# Designing a minibinder against a putative pre-16S rRNA nuclease

How does a small helical protein cover a surface that is partly oily and partly charged? The target, a putative pre-16S rRNA nuclease from Gammaproteobacteria, presents leucine, valine and alanine side chains close to acidic and basic ones. Burying the nonpolar groups releases water favorably, but any charge buried along with them needs a new partner.

Target sequence: MSAPSGLYLGFDYGTRQIGVAVGQAVTGQARELLTLKAQNGVPDWQQIQRLLDEWRPTALVVGLPLNMDGTPSEMSERAERFARRLQGRYGLPVHAHDERLTTYAAKGERMQGGQRDGYRERPVDALAAALLLEGWLTQQLERAARPQSE

Starting binder, 75 residues: PSQEEIVQGLIELTKEVIRLVRRVENVPEEDKEHYLARLRRMLDHLQKGEMPPRVQNLAGKKLIHLRRMYIRAAQ

Backbone model:
């Protein structure tokens, strides 16, 4: 785990749809794969099993939509439960990845708060999965590239 | 800043990163095309109002990272 290798699947968890991406540790690049349907936050676990059989990932990454102040949100708690179910069902390591924008972006204000949904059902879920997976992989590659500890 | 200003800022940043990626000379063409394809999709979603704030945050992090990366590559 500390030196990443192989393939990874990333998940953008939602109660109606779950975005999925696949990425390679060597390149730190990911691509959108598909969007899973979910009913009240529960996906078809056999469909996930088939993805794992096909891709044979080294580990899984689940995005955590924390509140901007770092406290858990309702969705981040559901995402953490989803991550635990993945680990329990499939026995693979699962990494929770903090999705917050922690540096200045686009004029300063962080997220404007909307617990809101109503966004159109678009394949942006798979895009989100690719972005979060690349963020995590980039982080791992940067850690591996540093020569020494402090 | 308002939500509209945040989205507009992301649009401008995406366009800036596209320009940087296109100018870099010592990067394989396959890597350029990978990033350009992603950036064009991101720009399209932003311009159409199809990117919710959480995804905007993810996109912003990626854009800042790519800008930083390509500024270093230009040395």
């Amino acid at each position: 785990m500390s030196a990443p290798s192989g393939l990874y699947l990333g998940f953008d968890y939602g109660t109606r749809q779950i975005g999925v991406a696949v990425g390679q540790a060597v390149t730190g690049q990911a691509r959108e794969l598909l969007t899973l349907k979910a009913q009240n936050g529960v996906p078809d676990w056999q469909q996930i099993q088939r993805l794992l059989d096909e891709w044979r990932p080294t580990a899984l990454v689940v995005g955590l939509p924390l509140n901007m102040d770092g406290t858990p949100s309702e969705m981040s708690e559901r995402a953490e439960r989803f991550a635990r179910r993945l680990q329990g069902r499939y026995g693979l390591p699962v990494h929770a990845h903090d999705e917050r924008l922690t540096t200045y972006a686009a004029k300063g204000e962080r997220m404007q708060g909307g617990q809101r949904d109503g966004y159109r059902e678009r394949p942006v879920d798979a895009l989100a999965a690719a972005l979060l997976l690349e963020g995590w992989l980039t982080q791992q590659l940067e850690r591996a590239a540093r020569p020494q500890s402090e | 800043p308002s939500q509209e200003e945040i989205v507009q800022g992301l649009i401008e940043l995406t366009k800036e990163v596209i320009r940087l990626v296109r100018r870099v000379e010592n990067v394989p063409e396959e890597d350029k095309e990978h990033y350009l394809a992603r950036l064009r999709r991101m720009l399209d979603h932003l311009q159409k109002g199809e990117m919710p704030p959480r995804v905007q945050n993810l996109a912003g992090k990626k854009l800042i990272h790519l800008r930083r990366m390509y500024i270093r590559a230009a040395q």

All structures and effects on binding here are computed, and none has been tested by experiment. Each round makes one edit to the working design, meaning the best binder so far.

## Round 1: p.Gln3His

Binder Gln3, in helix 1, only grazes target Gln112. Here its replacement by histidine is examined. Predicted binding is greatly diminished.

His3 finds no lasting partner, and binder His34 loses its contact with target Gln29. The local contacts do not explain so large an effect. Gln3 stays.

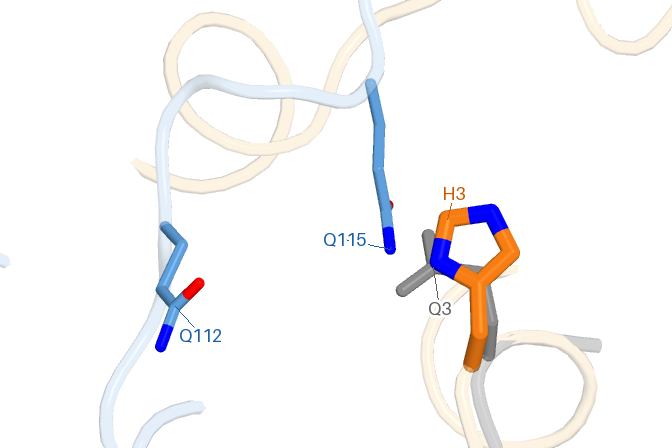
The p.Gln3His site near target Gln112 and Gln115, with the old side chain gray, the new one orange and target residues blue. Each close-up shows one of several predicted models, with close polar atoms joined by dashes; the text follows the consensus of the predictions, so the two can differ.

## Round 2: p.Leu58Phe

Binder Leu58, in helix 3, nestles among target Glu99, Ala128, Leu131 and Leu132. Phenylalanine here is predicted to make the design bind far worse.

The variant cannot be placed reliably on the target. A broad, rigid ring probably overfills a space that suits leucine, and the edit is dropped.

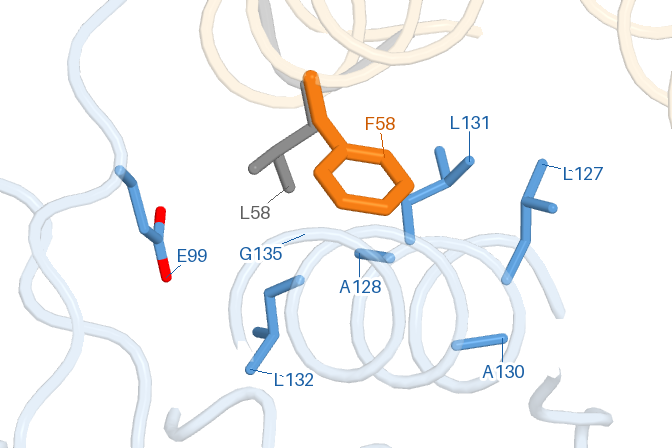
The p.Leu58Phe variant overlaid on the earlier pose, among target residues including Glu99, Ala128, Leu131 and Leu132.

## Round 3: p.Lys61Tyr

Binder Lys61, in helix 3, hydrogen-bonds to the backbone of target Arg100 and rests against Leu101. With tyrosine in its place, the modelled complex is about as tight as before.

The binder shifts, and Tyr61 lies against target Thr102 and Thr103. Binder Asn57 gains contact with target Thr103 and a backbone-to-backbone hydrogen bond with Tyr104. Binder Glu50 meets target Pro123, while binder Leu58 leaves target Glu99. Gains and losses seem to cancel, and the working design keeps Lys61.

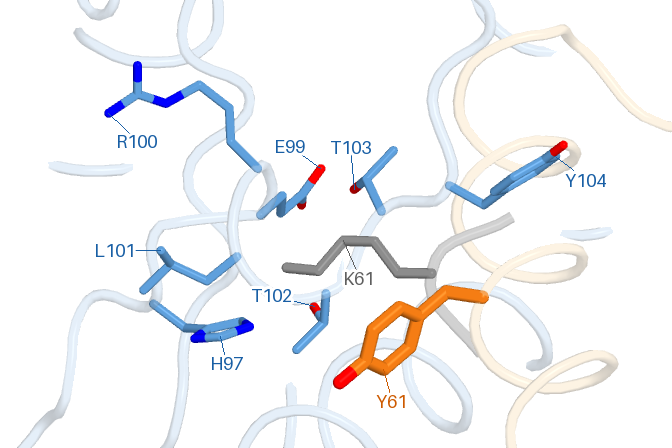
The p.Lys61Tyr site beside the target stretch from Glu99 to Tyr104.

## Round 4: p.Leu58Thr

Threonine now replaces binder Leu58 amid target Glu99, Ala128, Leu131 and Leu132. The predicted interaction suffers severely.

No dependable binding arrangement emerges. Threonine is shorter and more polar, and its branching near the backbone suits helices poorly. Taken with phenylalanine, it suggests that both size and nonpolar character matter here. Leu58 is retained.

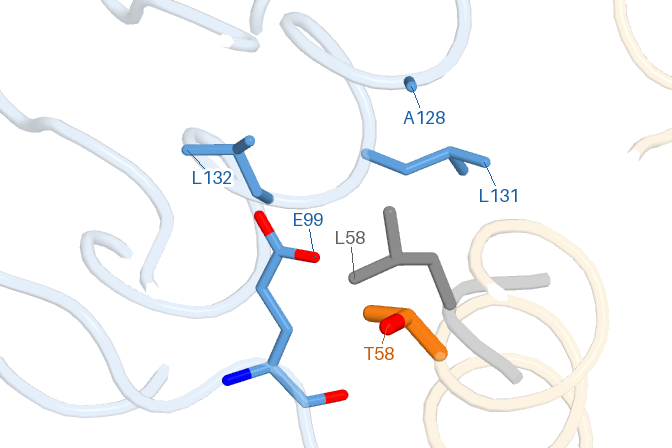
The p.Leu58Thr variant overlaid on the earlier pose, with target Glu99, Ala128, Leu131 and Leu132.

## Round 5: p.His45Gln

Binder His45, in helix 2, leans on target Val124. When it becomes glutamine, computed binding is sharply diminished.

The binder's position becomes uncertain. A flexible polar amide is plausibly a poorer cover for valine than a flat ring. The edit is set aside.

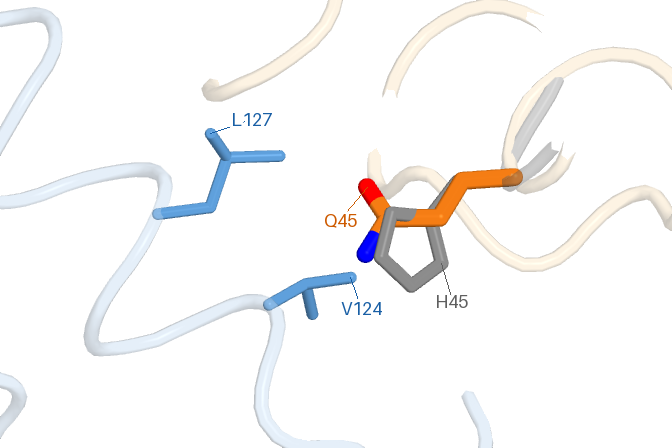
The p.His45Gln variant superimposed on the earlier pose, near target Val124 and Leu127.

## Round 6: p.Ala59Ile

Binder Ala59, in helix 3, lightly brushes target Leu131. Changing it to isoleucine is expected to make the design bind much worse.

There is no trustworthy model of this complex. A light contact need not mean spare room, and the branched side chain may crowd the target or the binder's own helices. Ala59 stays.

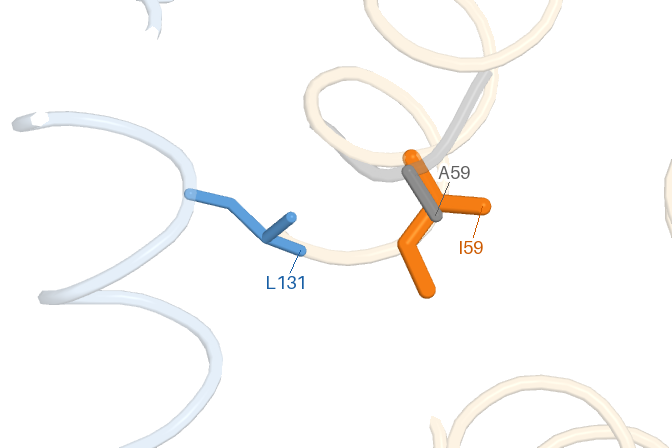
The p.Ala59Ile site next to target Leu131.

## Round 7: p.Pro1Phe

Binder Pro1, at the amino terminus, touches target Glu109 and hydrogen-bonds through its backbone to target Gln112. The complex bearing phenylalanine here is predicted to be far looser.

The variant takes up no well-defined position. Proline's compact, constrained ring may help seat the chain end, although no new contacts are available to check that idea. Pro1 is kept.

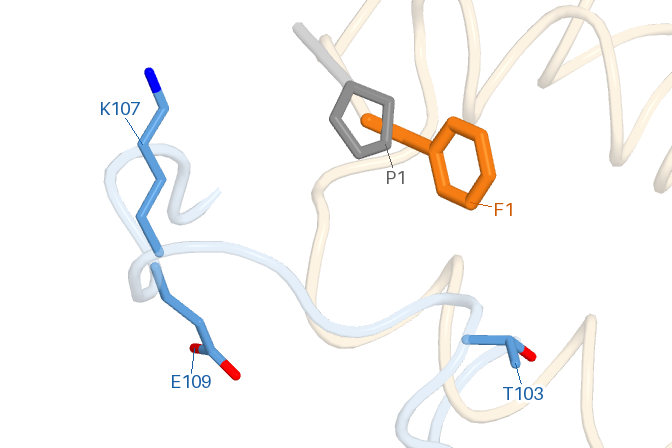
The p.Pro1Phe site with target Thr103, Lys107 and Glu109.

## Round 8: p.Ala59Glu

Binder Ala59, just within reach of target Leu131, now becomes glutamate. The modelled interaction suffers greatly.

How this variant would dock is unresolved. A carboxylate beside leucine is likely costly, but uncharged isoleucine also fares badly, so limited space is the simpler shared explanation. Alanine remains.

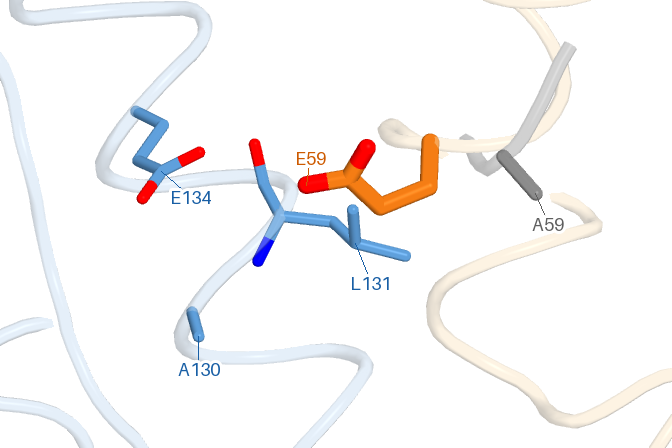
The p.Ala59Glu variant overlaid on the earlier pose, with target Ala130, Leu131 and Glu134.

## Round 9: p.Val55Ala

Binder Val55, in helix 3, sits against target Ala128. Here it is trimmed to alanine, and predicted binding is strongly diminished.

No convincing complex results. Because the target's alanine is so small, the binder probably has to supply the bulk, and removing two methyl groups would leave a gap. Val55 stays.

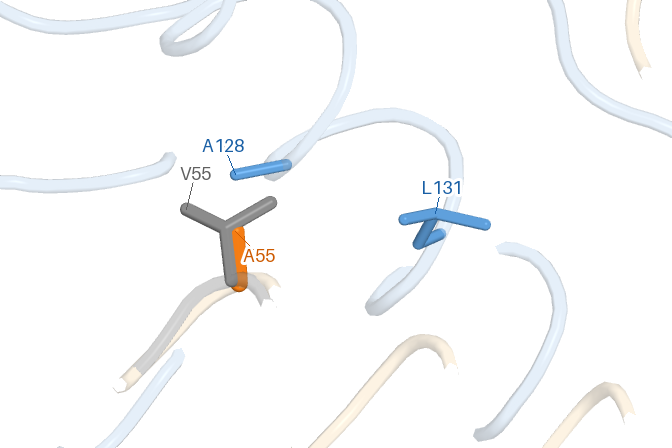
The p.Val55Ala variant superimposed on the earlier pose, facing target Ala128 and Leu131.

## Round 10: p.His65Gln

Binder His65, in helix 3, makes only glancing contact with target Thr138 and Glu142. Glutamine at this position is predicted to make the design bind better.

Gln65 settles against target Thr138, and binder Arg41 adds close contact with its salt-bridge partner, target Glu32. The flexible amide may reach the threonine more easily than a ring can. The edit enters the working design.

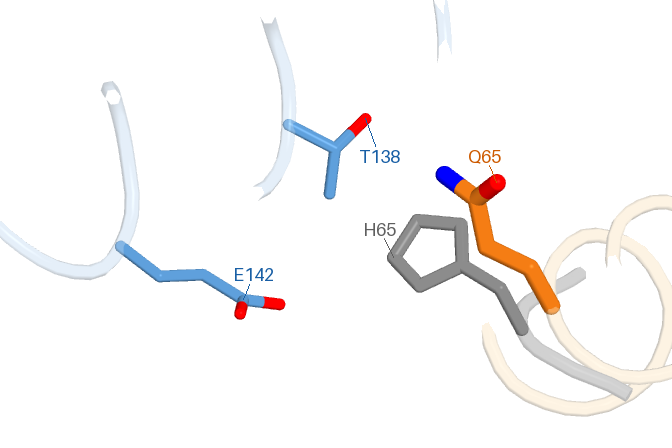
The p.His65Gln site with target Thr138 and Glu142.

## Round 11: p.Ile64Phe

Binder Ile64, in helix 3, lies against target Tyr104. With phenylalanine there, the complex is expected to be looser than with the working design.

Phe64 holds no consistent contact with the target. Aromatic rings pair well only at suitable distances and angles, which this helix position apparently does not offer. Ile64 is retained.

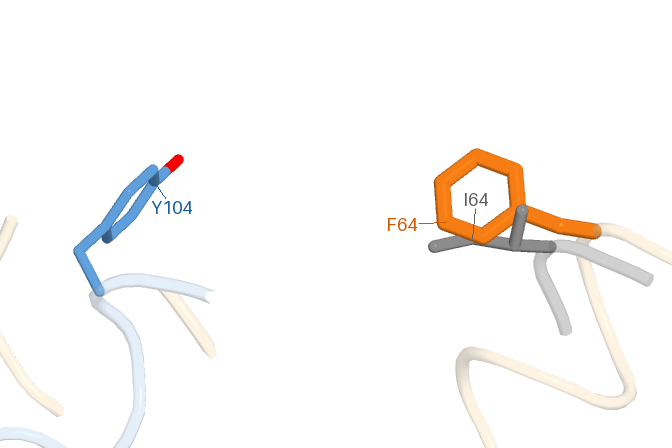
The p.Ile64Phe site beside target Tyr104.

## Round 12: p.Arg54Lys

Binder Arg54, in helix 3, forms salt bridges with target Asp12 and Glu99. On exchanging it for lysine, the computed interaction suffers heavily.

Lys54 keeps the bridge to Asp12 alone, the binder shifts, and its Asn57 meets target Leu101. Lysine's single amino group probably cannot span the acids as arginine's broad guanidinium does, so equal charge does not ensure equal fit. The edit is dropped.

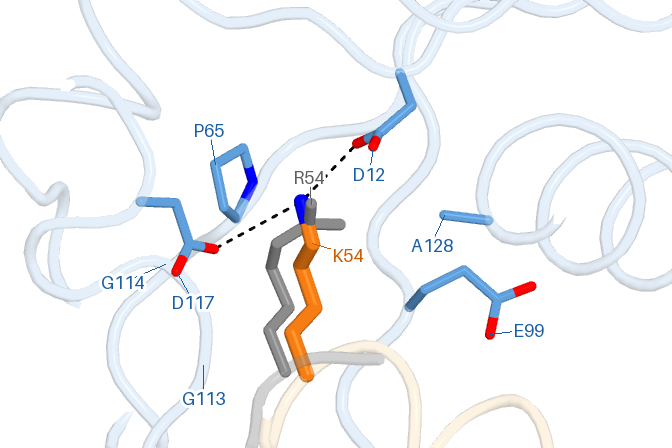
The p.Arg54Lys site among target residues including Asp12, Glu99 and Asp117.

## Round 13: p.Gln3Phe

In the current working design, binder Gln3 has no persistent target partner. Here phenylalanine is examined in its place. Predicted binding is diminished.

Phe3 finds no partner either, and binder Arg41 loses its close packing against target Glu32. As with histidine at this position, the effect seems indirect and its cause is unclear. Gln3 stays.

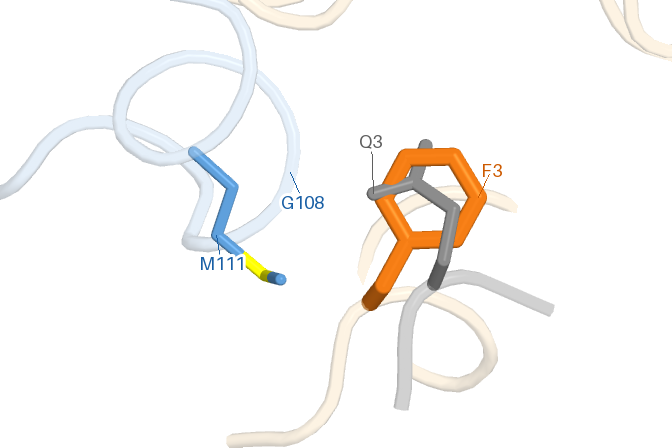
The p.Gln3Phe site with target Gly108 and Met111.

## Round 14: p.Tyr35Trp

Binder Tyr35, in helix 2, rests on target Gln29. Tryptophan here is predicted to make the design bind far worse.

Trp35 still touches Gln29 and also reaches target Glu134. However, binder Asp31 loses its hydrogen bond to Gln29, and binder His34 loses both its contact with Gln29 and its hydrogen bond to Glu134. The larger ring appears to gain its contact by disrupting a polar network. Tyr35 is kept.

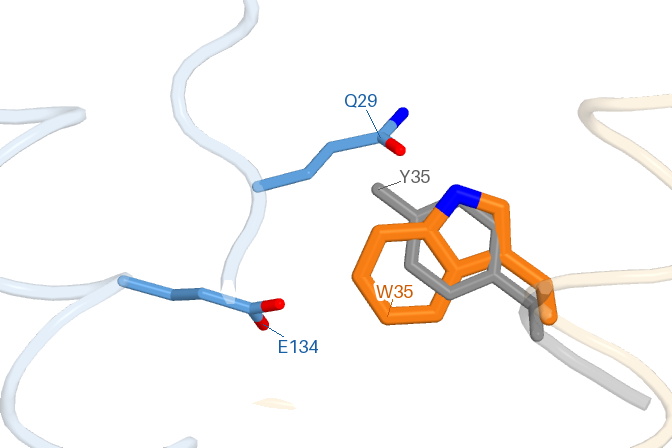
The p.Tyr35Trp site with target Gln29 and Glu134.

## Round 15: p.Arg54His

Binder Arg54, which bridges target Asp12 and Glu99, now becomes histidine. The resulting complex is predicted to be tighter.

His54 hydrogen-bonds to target Asp12 and Arg116 and also lies against Arg116. A mostly neutral ring that can both donate and accept hydrogen bonds may suit this mixture of charges. Together with the lysine result, this suggests that geometry matters more here than positive charge. His54 joins Gln65 in the working design.

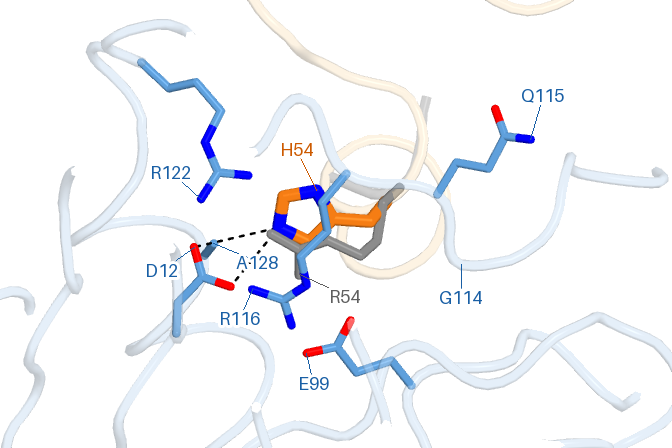
The p.Arg54His site among target residues including Asp12, Glu99 and Arg116.

## Round 16: p.Asp31Leu

Binder Asp31, in helix 2, hydrogen-bonds to target Gln29. With leucine substituted, the predicted interaction suffers badly.

The binder can no longer be located with confidence. Leucine's side chain cannot accept a hydrogen bond, so, as in round 14, damage to the network around Gln29 is a likely cause. Asp31 remains.

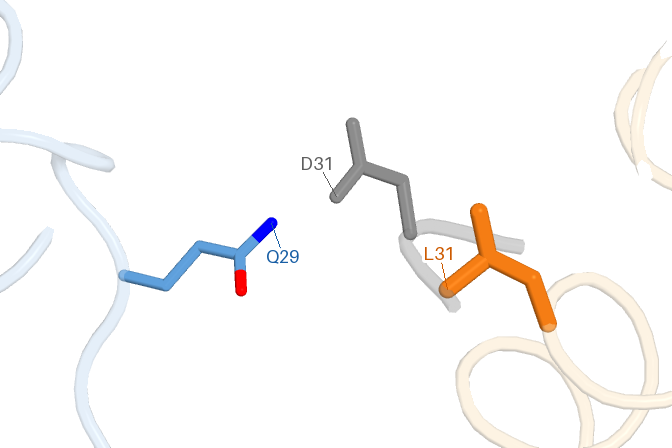
The p.Asp31Leu variant overlaid on the earlier pose, beside target Gln29.

## Round 17: p.Arg38Glu

Binder Arg38, in helix 2, hydrogen-bonds to the backbone of target Ala30, touches Leu131 and forms a salt bridge with Glu134. Here glutamate takes its place, and modelled binding is greatly diminished.

No reliable bound arrangement is found. Glutamate presumably cannot donate the hydrogen bond and would repel target Glu134. Arg38 stays.

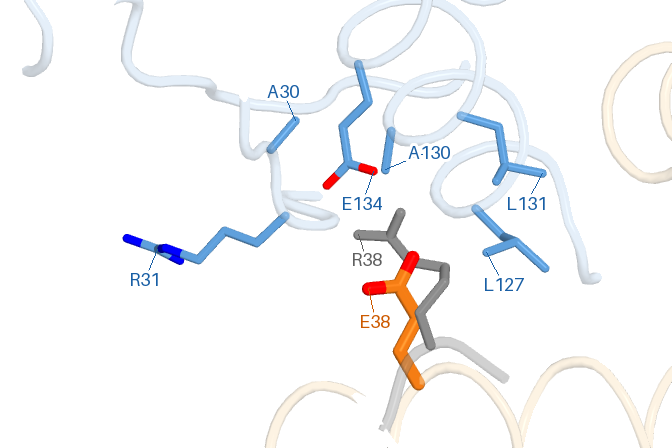
The p.Arg38Glu variant superimposed on the earlier pose, with target residues including Ala30, Leu131 and Glu134.

## Round 18: p.His45Phe

Binder His45 now contacts target Pro123 and Val124. Replacing it with phenylalanine is predicted to make the design bind better.

Phe45 keeps those partners and adds target Leu127. The binder shifts, bringing its Pro1 and Ile6 against target Tyr104 and its Pro53 against target Ala105. Binder His54 parts from target Arg116, and binder Lys61 loses a hydrogen bond to the backbone of target Asp98. The order of glutamine, histidine and phenylalanine suggests that this patch rewards a nonpolar ring. The edit is carried forward.

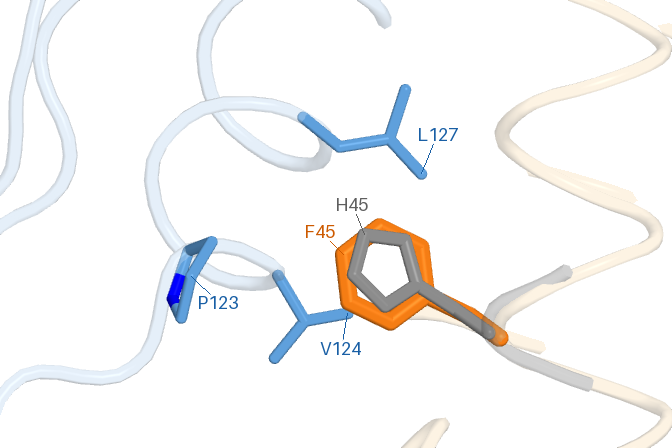
The p.His45Phe site with target Pro123, Val124 and Leu127.

## The final design

The best design is p.His45Phe + p.Arg54His + p.His65Gln. It is predicted to bind far better than the starting binder, and its interface is modelled with confidence.

Final sequence: PSQEEIVQGLIELTKEVIRLVRRVENVPEEDKEHYLARLRRMLDFLQKGEMPPHVQNLAGKKLIQLRRMYIRAAQ

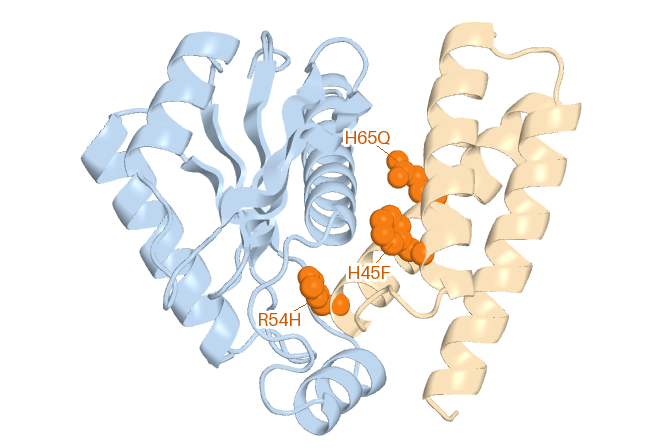
The whole final complex, with the target pale blue, the binder pale orange and the side chains that differ from the start as orange spheres.

## What this target wants from a binder

The predictions favor a closely fitted nonpolar center on the target helix running through Pro123, Val124, Leu127, Ala128, Leu131 and Leu132. On the binder, this means a nonpolar ring at 45, valine at 55, leucine at 58 and a small alanine at 59. Binder Met42 also covers this helix, though no edit tests it.

Around that center, they favor well-placed polar groups. Binder Arg38 engages target Glu134 and the Ala30 backbone, while binder Asp31, His34 and Tyr35 surround target Gln29. In the final model, binder His54 hydrogen-bonds to target Asp12, and binder Gln65 to target Thr138. Untested salt bridges join binder Arg41 and Lys62 to target Glu32 and Glu134, respectively. Binder position 61 accepts lysine or tyrosine about equally.

The predictions argue against shrinking binder residues 55 or 58, enlarging 58 or 59, reversing the charge at 38, placing glutamine at 45 or lysine at 54, and disturbing the network around target Gln29. Aromatic bulk is favored at 45, where a nonpolar patch lies ready to receive it, but the rings tried at 1, 3, 35 and 64 all weaken predicted binding.